The target is 7,8-dihydroneopterin aldolase from Bacteroidales, and the binder is a nanobody; each chain is numbered sequentially from its first residue.

Target sequence: MKTIEIALSDLHFHARHGVFKQENIVGNEFIVALNVRIPFTDGIDDDDLDATISYADLYDIIADEMKRPRKLLETVANDICLRICGKWPQILSGEITICKSTPPIPGITGSASVRLFF
Starting nanobody sequence: EVQLQASGGGFVQPGGSLRLSCAASGSTFGILHIGWFRQAPGKEREFVSAINIMGPPYSYYADSVKGRFTISRDNSKNTVYLQMNSLRAEDTATYYCAPVDIEKETPSYGYWGQGTQVTVSS

The two are predicted to dock like this:
């Protein structure tokens, strides 16, 4: 079938997710990406706003969940997934990545991330 | 881990109707769609229909069954139904329910459970 991918890339958040107390107090910088796939329908041919998913609405869900501290990034990713799929039943599949830019691991020079495929 | 149990198969005359049930137990975590596949003897498995499991209902049908089959769900019973009307001899097959990858028209995660036999007598 013909499909459309709607994507948000390189979303920056300051948030307090993590298992260490210092992370929950000071916070970390996170980079989030989301893509979802939907069917290409006749409404898109007709320039109908209701035939697609607003990336502004997707952003609002992501931003809201990033405000609520969780121990696991997997939990954050899953909560976002459940909300978007519950709101837009036409979602065929998607992918969310949550990257912690400076993980509190001694000696690390890179980042750590979780990716949920749905 | 989800377990999907297909039931409701049987013998029916051409033009008749039959309703299949797919009862889910265990966790549906990470599953977006549940639906039906069928396989006749000596033929490849083919996609029949699917429905989303979260939010308002959104359904998919193979062209060969559009207008004759209706998929539905009852989330209070964790069950997906396939109402098959105007049955034809070519609908004779073993019917399987599974998590569905809609784009590929294949079971997700290689899932392949027990089937239920539908026989349309000619």
């Amino acid at each position: 079938m013909k499909t459309i991918e709607i994507a948000l890339s390189d979303l920056h958040f300051h948030a307090r997710h993590g298992v260490f107390k210092q992370e929950n107090i000071v916070g970390n910088e996170f980079i989030v990406a989301l893509n979802v796939r939907i069917p290409f329908t006749d409404g898109i041919d007709d320039d109908d706003l209701d035939a697609t998913i607003s990336y502004a609405d997707l952003y609002d869900i992501i931003a809201d969940e990033m405000k609520r501290p969780r121990k696991l990034l997997e939990t954050v990713a899953n909560d976002i997934c459940l909300r978007i799929c519950g709101k837009w039943p036409q979602i065929l599949s998607g992918e969310i990545t949550i990257c912690k830019s400076t993980p509190p691991i001694p000696g690390i020079t890179g980042s750590a991330s979780v990716r949920l495929f749905f | 881990e989800v377990q999907l149990q297909a039931s409701g198969g049987g013998f029916v005359q051409p033009g008749g109707s039959l309703r299949l049930s797919c009862a889910a137990s265990g966790s549906t975590f990470g599953i977006l769609h549940i639906g039906w596949f069928r396989q006749a003897p000596g033929k490849e498995r083919e996609f029949v229909s699917a429905i989303n499991i979260m939010g308002p209902p959104y359904s998919y049908y193979a062209d060969s069954v559009k207008g004759r089959f209706t998929i539905s769900r009852d989330n209070s019973k964790n069950t997906v139904y396939l109402q098959m009307n105007s049955l034809r001899a070519e609908d004779t097959a073993t019917y399987y329910c599974a998590p569905v990858d809609i784009e590929k028209e294949t079971p997700s995660y290689g899932y392949w459970g027990q089937g239920t036999q539908v026989t349309v007598s000619s």

Every structure and every binding outcome described here was computed, and none was measured in the laboratory.

The first variant carried aspartate in place of Gly55, in the second binding loop (CDR2) of the nanobody. The substitution was predicted to weaken binding by a wide margin, and the starting design remained the incumbent. In that design Gly55 made only slight contact with the target's Gly86. With aspartate there, the modelling did not settle on a pose that could be trusted, so no replacement contacts can be read. A plausible inference is that a spot where two glycines meet has little room for a side chain.

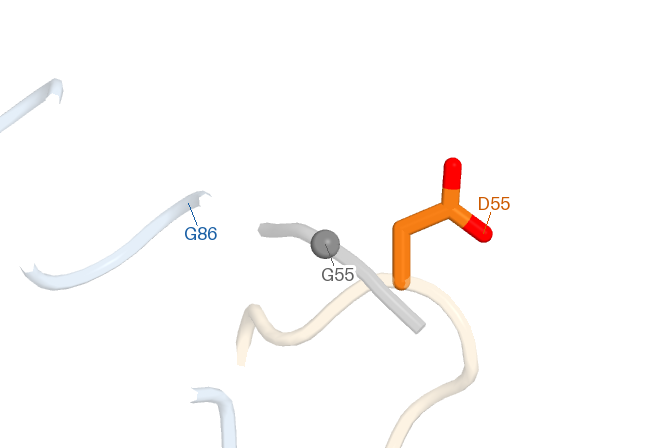
Aspartate in place of the binder's Gly55, laid onto the earlier design's pose, near the target's Gly86; the old residue is gray, the new one orange and the target blue. The close-ups each come from a single predicted structure, whose polar contacts are dashed; the text goes by what most predictions agree on, which may be fewer bonds.

The next variant had alanine in place of Leu32, in the first binding loop (CDR1). The predicted effect was strongly negative, and the incumbent stood. Leu32 had rested against Cys85 and Phe118 of the target, an apolar side chain against largely apolar neighbors. The alanine version gave no reliable pose. Alanine is also apolar but much smaller, so the loss probably reflects missing bulk: too little side chain to fill the space that leucine had occupied.

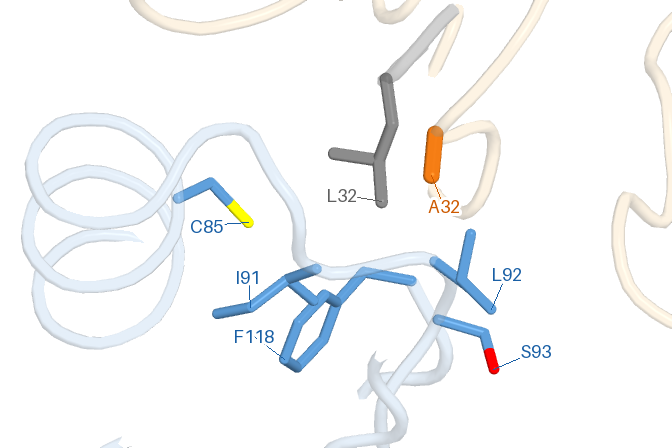
Alanine in place of the binder's Leu32, shown with the target's Cys85, Ile91 and Phe118.

In the third variant, aspartate stood in place of Glu103, in the third binding loop (CDR3). By the score it was far inferior, and the incumbent was kept. Glu103 had formed a salt bridge with the target's Arg37 while also touching Thr3 and Leu92. Aspartate keeps the negative charge but is shorter, and the model of this variant was too uncertain to show where it went. The likely reading is that charge alone is not enough, and that the side chain must also be long enough to serve Arg37 and its neighbors together.

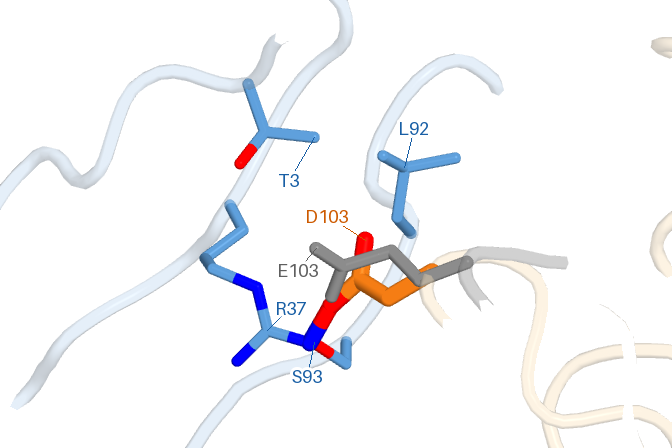
Aspartate in place of the binder's Glu103, shown with the target's Thr3, Arg37 and Leu92.

Valine in place of Tyr58, in CDR2, defined the fourth variant. This substitution was predicted to strengthen binding, and the variant became the new incumbent. Tyr58 had lain against Pro89 and Gln90 of the target; Val58 kept the contact with Pro89 and gave up the one with Gln90. The gain therefore came with fewer contacts, not more. One inference is that a compact apolar side chain suits the apolar proline better than a large aromatic ring with a polar hydroxyl.

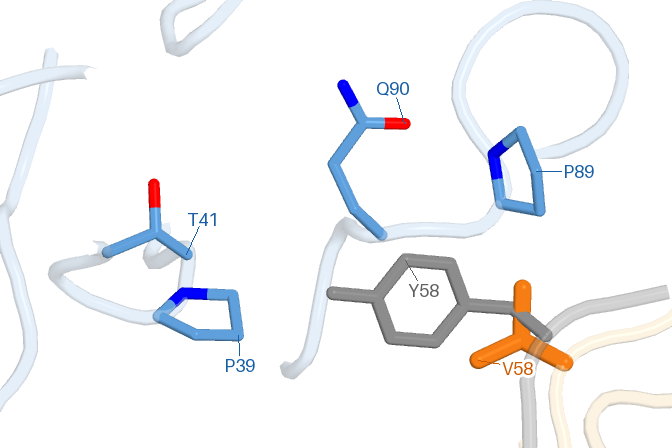
Valine in place of the binder's Tyr58, shown with the target's Pro89 and Gln90.

With Val58 now in the background, the following variant placed tyrosine in place of His33, in CDR1. The score put it far below the incumbent, which was unchanged. His33 had been in contact with the target's Leu92. Once tyrosine replaced it, the predicted complex lost its definition and the contact could not be traced. Tyrosine is the larger of these two aromatic residues, so a shortage of space beside Leu92 is a reasonable guess, though a single substitution cannot prove it.

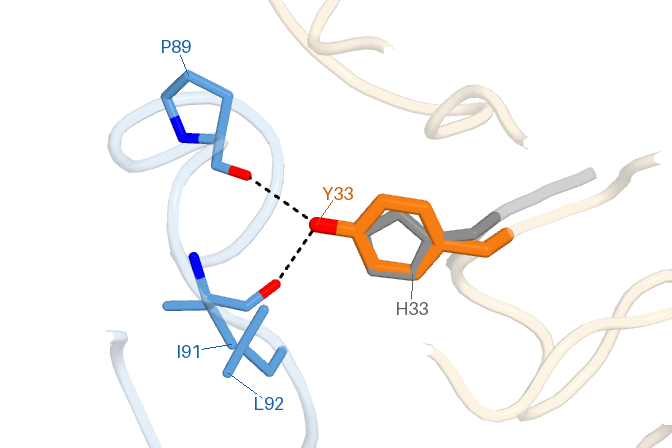
Tyrosine in place of the binder's His33, shown with the target's Leu92 and its neighbors Pro89 and Ile91.

Aspartate in place of Tyr109, near the end of CDR3, came next. Its predicted binding was about level with the incumbent's, and the incumbent was retained. The change is drastic on paper, from a large aromatic residue to a small charged one. Yet Tyr109 had only grazed the target's Phe117, and Asp109 held no steady contact at all. A side chain that contributes little can presumably be exchanged at little cost, which would account for the flat result.

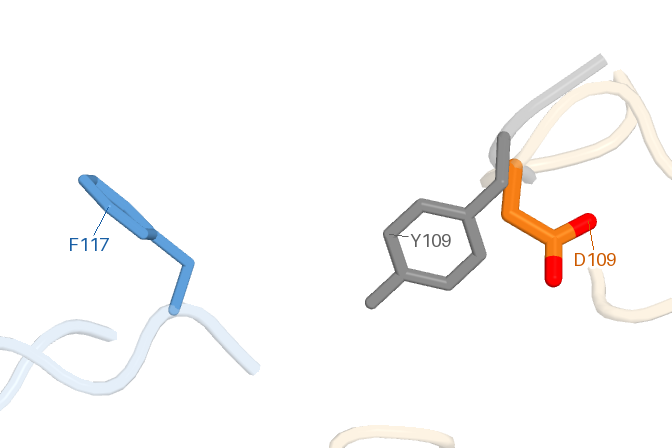
Aspartate in place of the binder's Tyr109, shown with the target's Phe117.

The seventh variant returned to the binder's position 55, with leucine in place of Gly55. A large predicted loss followed, and the incumbent stayed in place. As before, the glycine had made only light contact with the target's Gly86, and the leucine variant yielded no dependable pose. Aspartate is charged and leucine is apolar, yet both failed by the score. What they share is a side chain where glycine has none, which fits the earlier inference that space is the limit here.

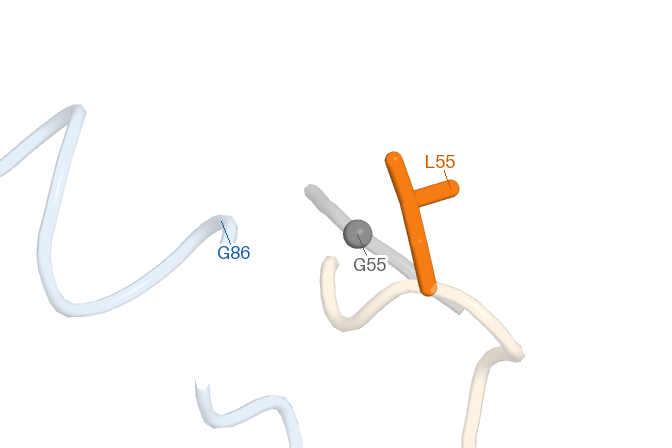
Leucine in place of the binder's Gly55, laid onto the earlier design's pose, near the target's Gly86.

Another glycine was replaced in the eighth variant, with methionine in place of Gly30, in CDR1. The score barely distinguished it from the incumbent, and it was not adopted. Gly30 had brushed against Phe117 and Phe118 of the target, whereas Met30 lay firmly against Leu116 and Phe117. Elsewhere, the binder's Ile102 gained a contact with the target's Met1. Added apolar contact thus brought no predicted gain, and the contacts do not show what offset it.

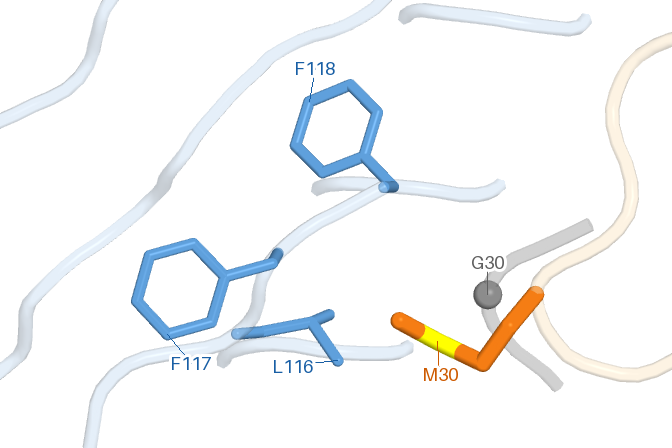
Methionine in place of the binder's Gly30, shown with the target's Leu116, Phe117 and Phe118.

The ninth variant had valine in place of Asn52, in CDR2. It was predicted to bind much more weakly than the incumbent, which was carried forward. Asn52 had only skimmed the target's Pro89, while Val52 sat squarely against it. At a distance, the binder's Glu103 lost its packing against Arg37. The local change looks favorable and the distant one modest, so the contacts do not adequately explain so large a loss. Valine cannot replace the polar side chain of asparagine, but whether that mattered is not shown.

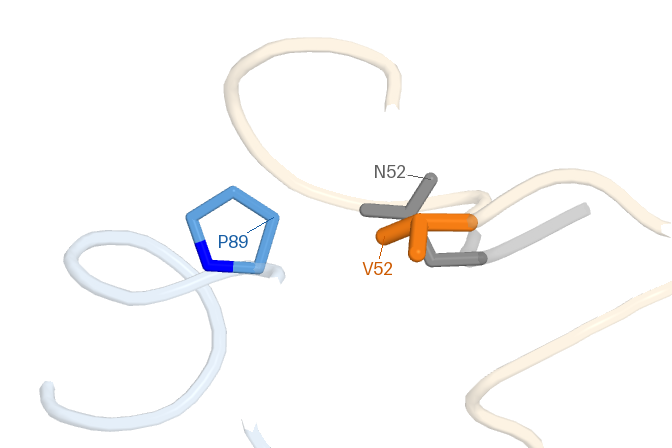
Valine in place of the binder's Asn52, shown with the target's Pro89.

Leucine in place of Gly30 gave a second test of that CDR1 position. Again there was no meaningful predicted change, and the incumbent held. Leu30 settled against the target's Leu116, where glycine had made only slight contact with Phe117 and Phe118, and the binder's Glu103 lost its packing against Arg37. Taken with methionine, the result suggests that this position tolerates apolar bulk without being rewarded for it.

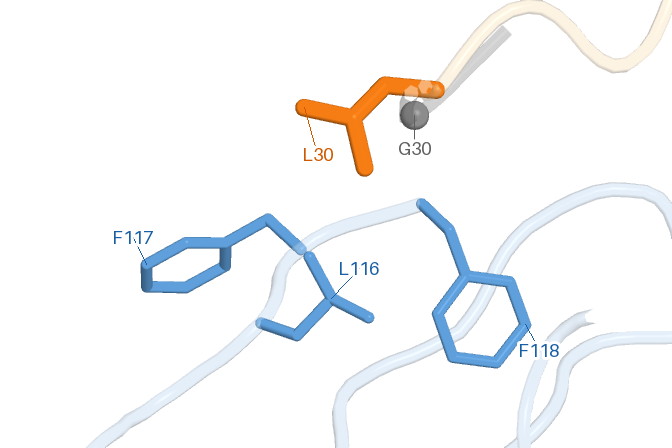
Leucine in place of the binder's Gly30, shown with the target's Leu116, Phe117 and Phe118.

The eleventh variant revisited position 32 with phenylalanine in place of Leu32. The predicted effect was negative, and large, so leucine stayed in the incumbent. Leucine's contacts with the target's Cys85 and Phe118 had no readable counterpart, because the phenylalanine model was not reliable. Phenylalanine is as apolar as leucine but bulkier. Alanine had been too small by the same reasoning, so the pair of results points to a site that is selective for size.

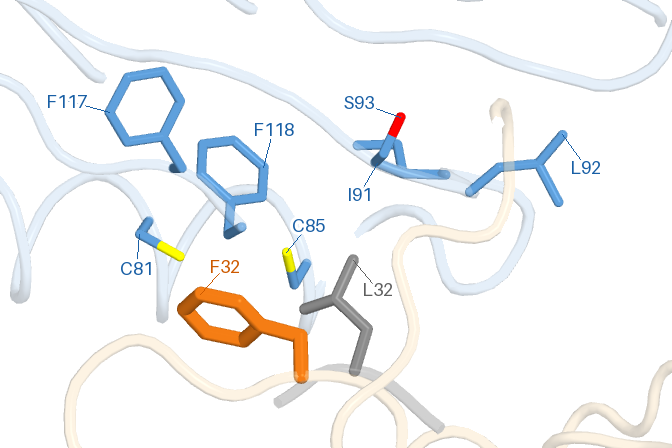
Phenylalanine in place of the binder's Leu32, shown with the target's Cys85, Ile91 and Phe118.

Serine in place of Glu103 made up the next variant. It was far inferior to the incumbent by the score and was set aside. In the incumbent, Glu103 made a hydrogen bond to the target's Thr3, packed against Thr3 and Arg37, and formed a salt bridge with Arg37. Ser103 kept a hydrogen bond to Arg37 and gained one between its backbone and that of Met1, while Ile102 picked up packing against Met1. Those additions did not compensate. Serine is small and uncharged, so the lost salt bridge is the likeliest reason.

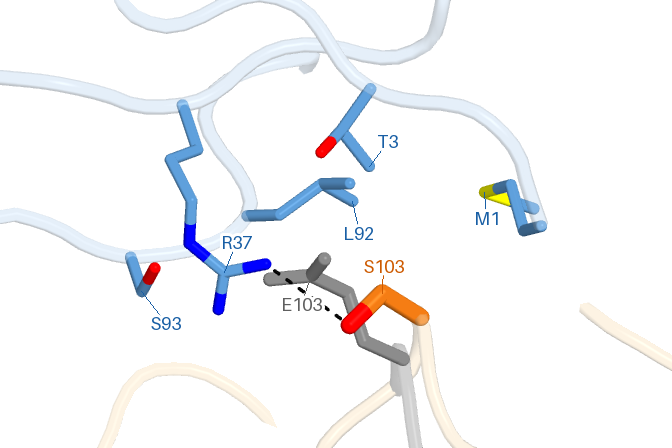
Serine in place of the binder's Glu103, shown with the target's Met1, Thr3 and Arg37.

The thirteenth variant carried tyrosine in place of Leu32. Binding was predicted to be much weaker, and the incumbent was left as it was. The leucine contacts with the target's Cys85 and Phe118 were once more replaced by a model too uncertain to interpret. Tyrosine is large like phenylalanine and adds a polar hydroxyl. Since phenylalanine had fared badly without that group, size alone could be sufficient to explain the loss.

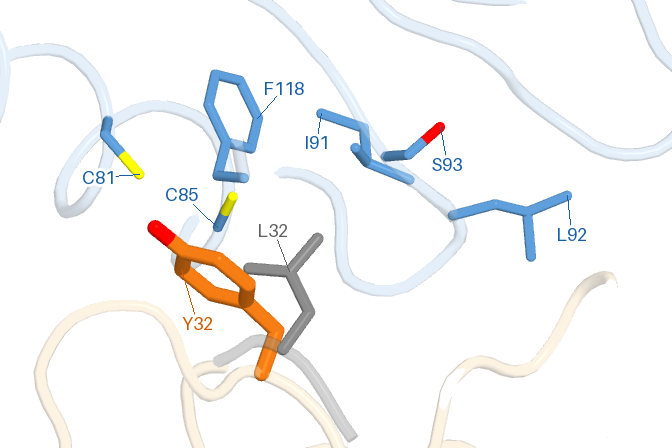
Tyrosine in place of the binder's Leu32, shown with the target's Cys85, Ile91 and Phe118.

In CDR2, the next variant had isoleucine in place of Met54. This was a predicted gain, and the variant became the incumbent. Met54 had packed against Leu82 and Cys85 of the target, and Ile54 packed against the same two residues. The only other recorded difference was that Glu103 no longer packed against Arg37, which would not be expected to help. Both side chains are apolar and suit these neighbors, but the contacts do not reveal why isoleucine scored better.

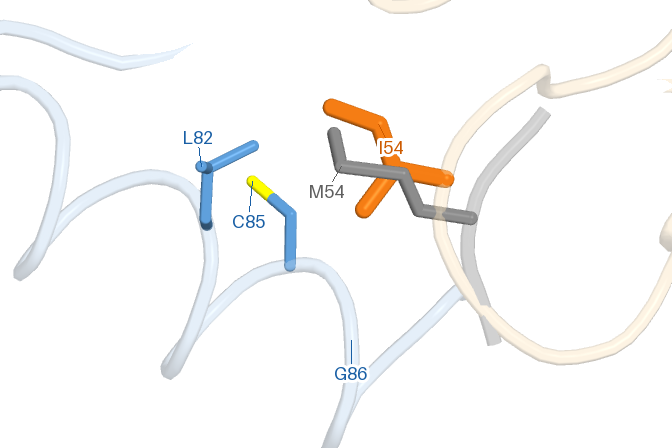
Isoleucine in place of the binder's Met54, shown with the target's Leu82, Cys85 and Gly86.

On this improved background, the fifteenth variant placed asparagine in place of Glu103. It suffered a large predicted loss, and the incumbent remained. Glu103 had been making a hydrogen bond to the target's Thr3, packing against it, and holding its salt bridge with Arg37. No trustworthy arrangement emerged for Asn103. Asparagine is polar but neutral, as well as shorter than glutamate, so it cannot form the salt bridge, and that is the probable cause.

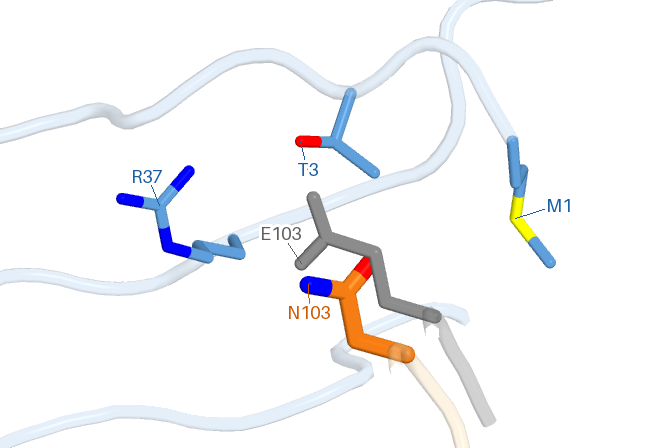
Asparagine in place of the binder's Glu103, shown with the target's Met1, Thr3 and Arg37.

The same residue changed again in the sixteenth variant, with tyrosine in place of Glu103. The score ranked it far below the incumbent, which was kept. The glutamate's links to the target's Thr3 and Arg37 were as just described, and the tyrosine model was too poorly determined to show any successor to them. Tyrosine offers size and a polar hydroxyl but no negative charge to pair with arginine, which again makes the missing salt bridge the natural inference.

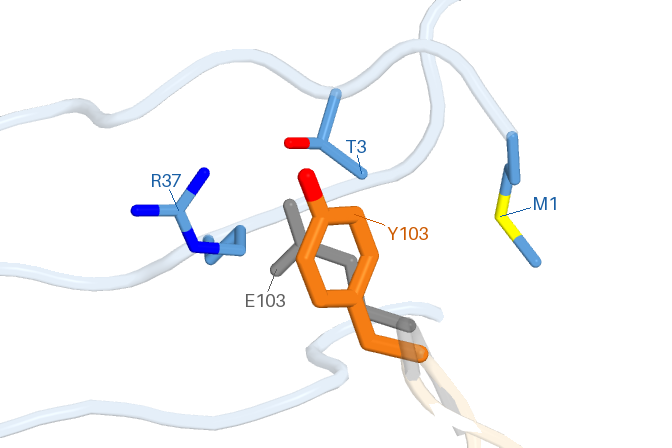
Tyrosine in place of the binder's Glu103, shown with the target's Met1, Thr3 and Arg37.

The seventeenth variant had valine in place of Phe29, in CDR1. It was superior to the incumbent by the score and took its place. Phe29 had packed against Asn78 and Leu116 of the target; Val29 kept Asn78 and released Leu116. As at position 58, a smaller apolar side chain was predicted to do better with fewer contacts. The contacts themselves do not explain the gain, though a large aromatic ring may simply be unnecessary beside a polar asparagine.

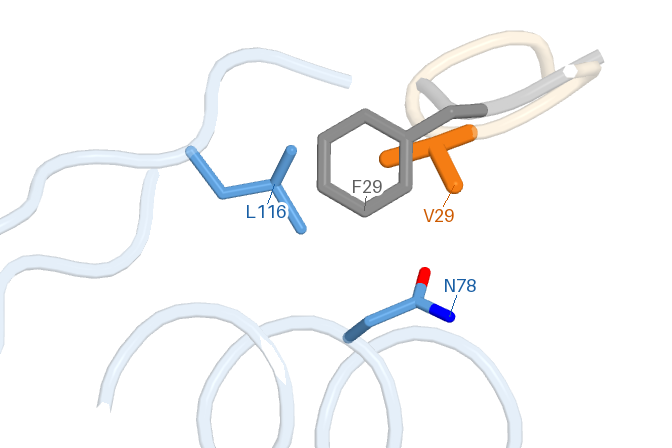
Valine in place of the binder's Phe29, shown with the target's Asn78 and Leu116.

That variant was the best design of the series. It combined valine in place of Tyr58, isoleucine in place of Met54 and valine in place of Phe29, and its predicted advantage over the starting design was large.

Final nanobody sequence: EVQLQASGGGFVQPGGSLRLSCAASGSTVGILHIGWFRQAPGKEREFVSAINIIGPPVSYYADSVKGRFTISRDNSKNTVYLQMNSLRAEDTATYYCAPVDIEKETPSYGYWGQGTQVTVSS

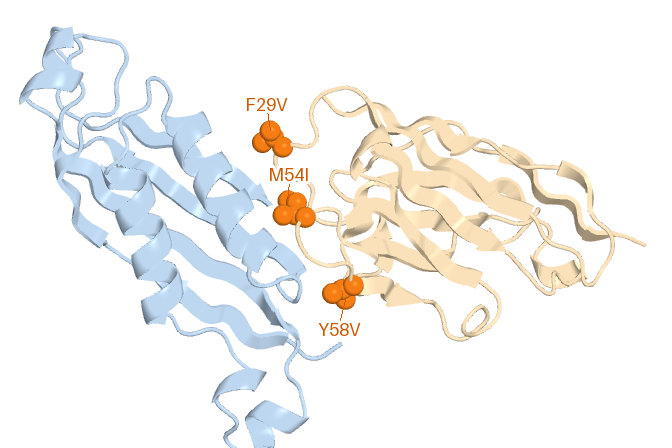
The whole final complex, with the target in pale blue, the binder in pale orange, and the side chains that differ from the start as orange spheres.

What the predictions favor for this target begins with a negative charge facing its Arg37. The binder's Glu103 supplies it, along with a hydrogen bond to Thr3, and aspartate, serine, asparagine and tyrosine all scored far worse, so both charge and length appear to matter. Position 32 calls for an apolar side chain of leucine's size against Cys85, Ile91 and Phe118; alanine, phenylalanine and tyrosine all failed by the score.

Around these two anchors, compact apolar residues did well: isoleucine at position 54 against Leu82 and Cys85, valine at position 58 against Pro89, and valine at position 29 beside Asn78. Position 55 is best left as glycine, and His33, which meets Leu92, and Asn52 are best kept, although only one replacement was tried at each of the latter two. Position 30 accepted methionine or leucine without predicted benefit. Tyr109 seemed dispensable when tested, but in the final model its side chain makes a hydrogen bond to the backbone of Phe117, so that tolerance may no longer hold. Pro56, against Pro89, and Ile102, against Leu92, also belong to the final interface but were never varied.

The things to avoid are bulk beside Gly86, the wrong size at position 32, and the loss of the charge facing Arg37. Extra contact is not a goal in itself: two of the three predicted gains came with fewer contacts at the changed residue, and added packing at positions 30 and 52 brought none.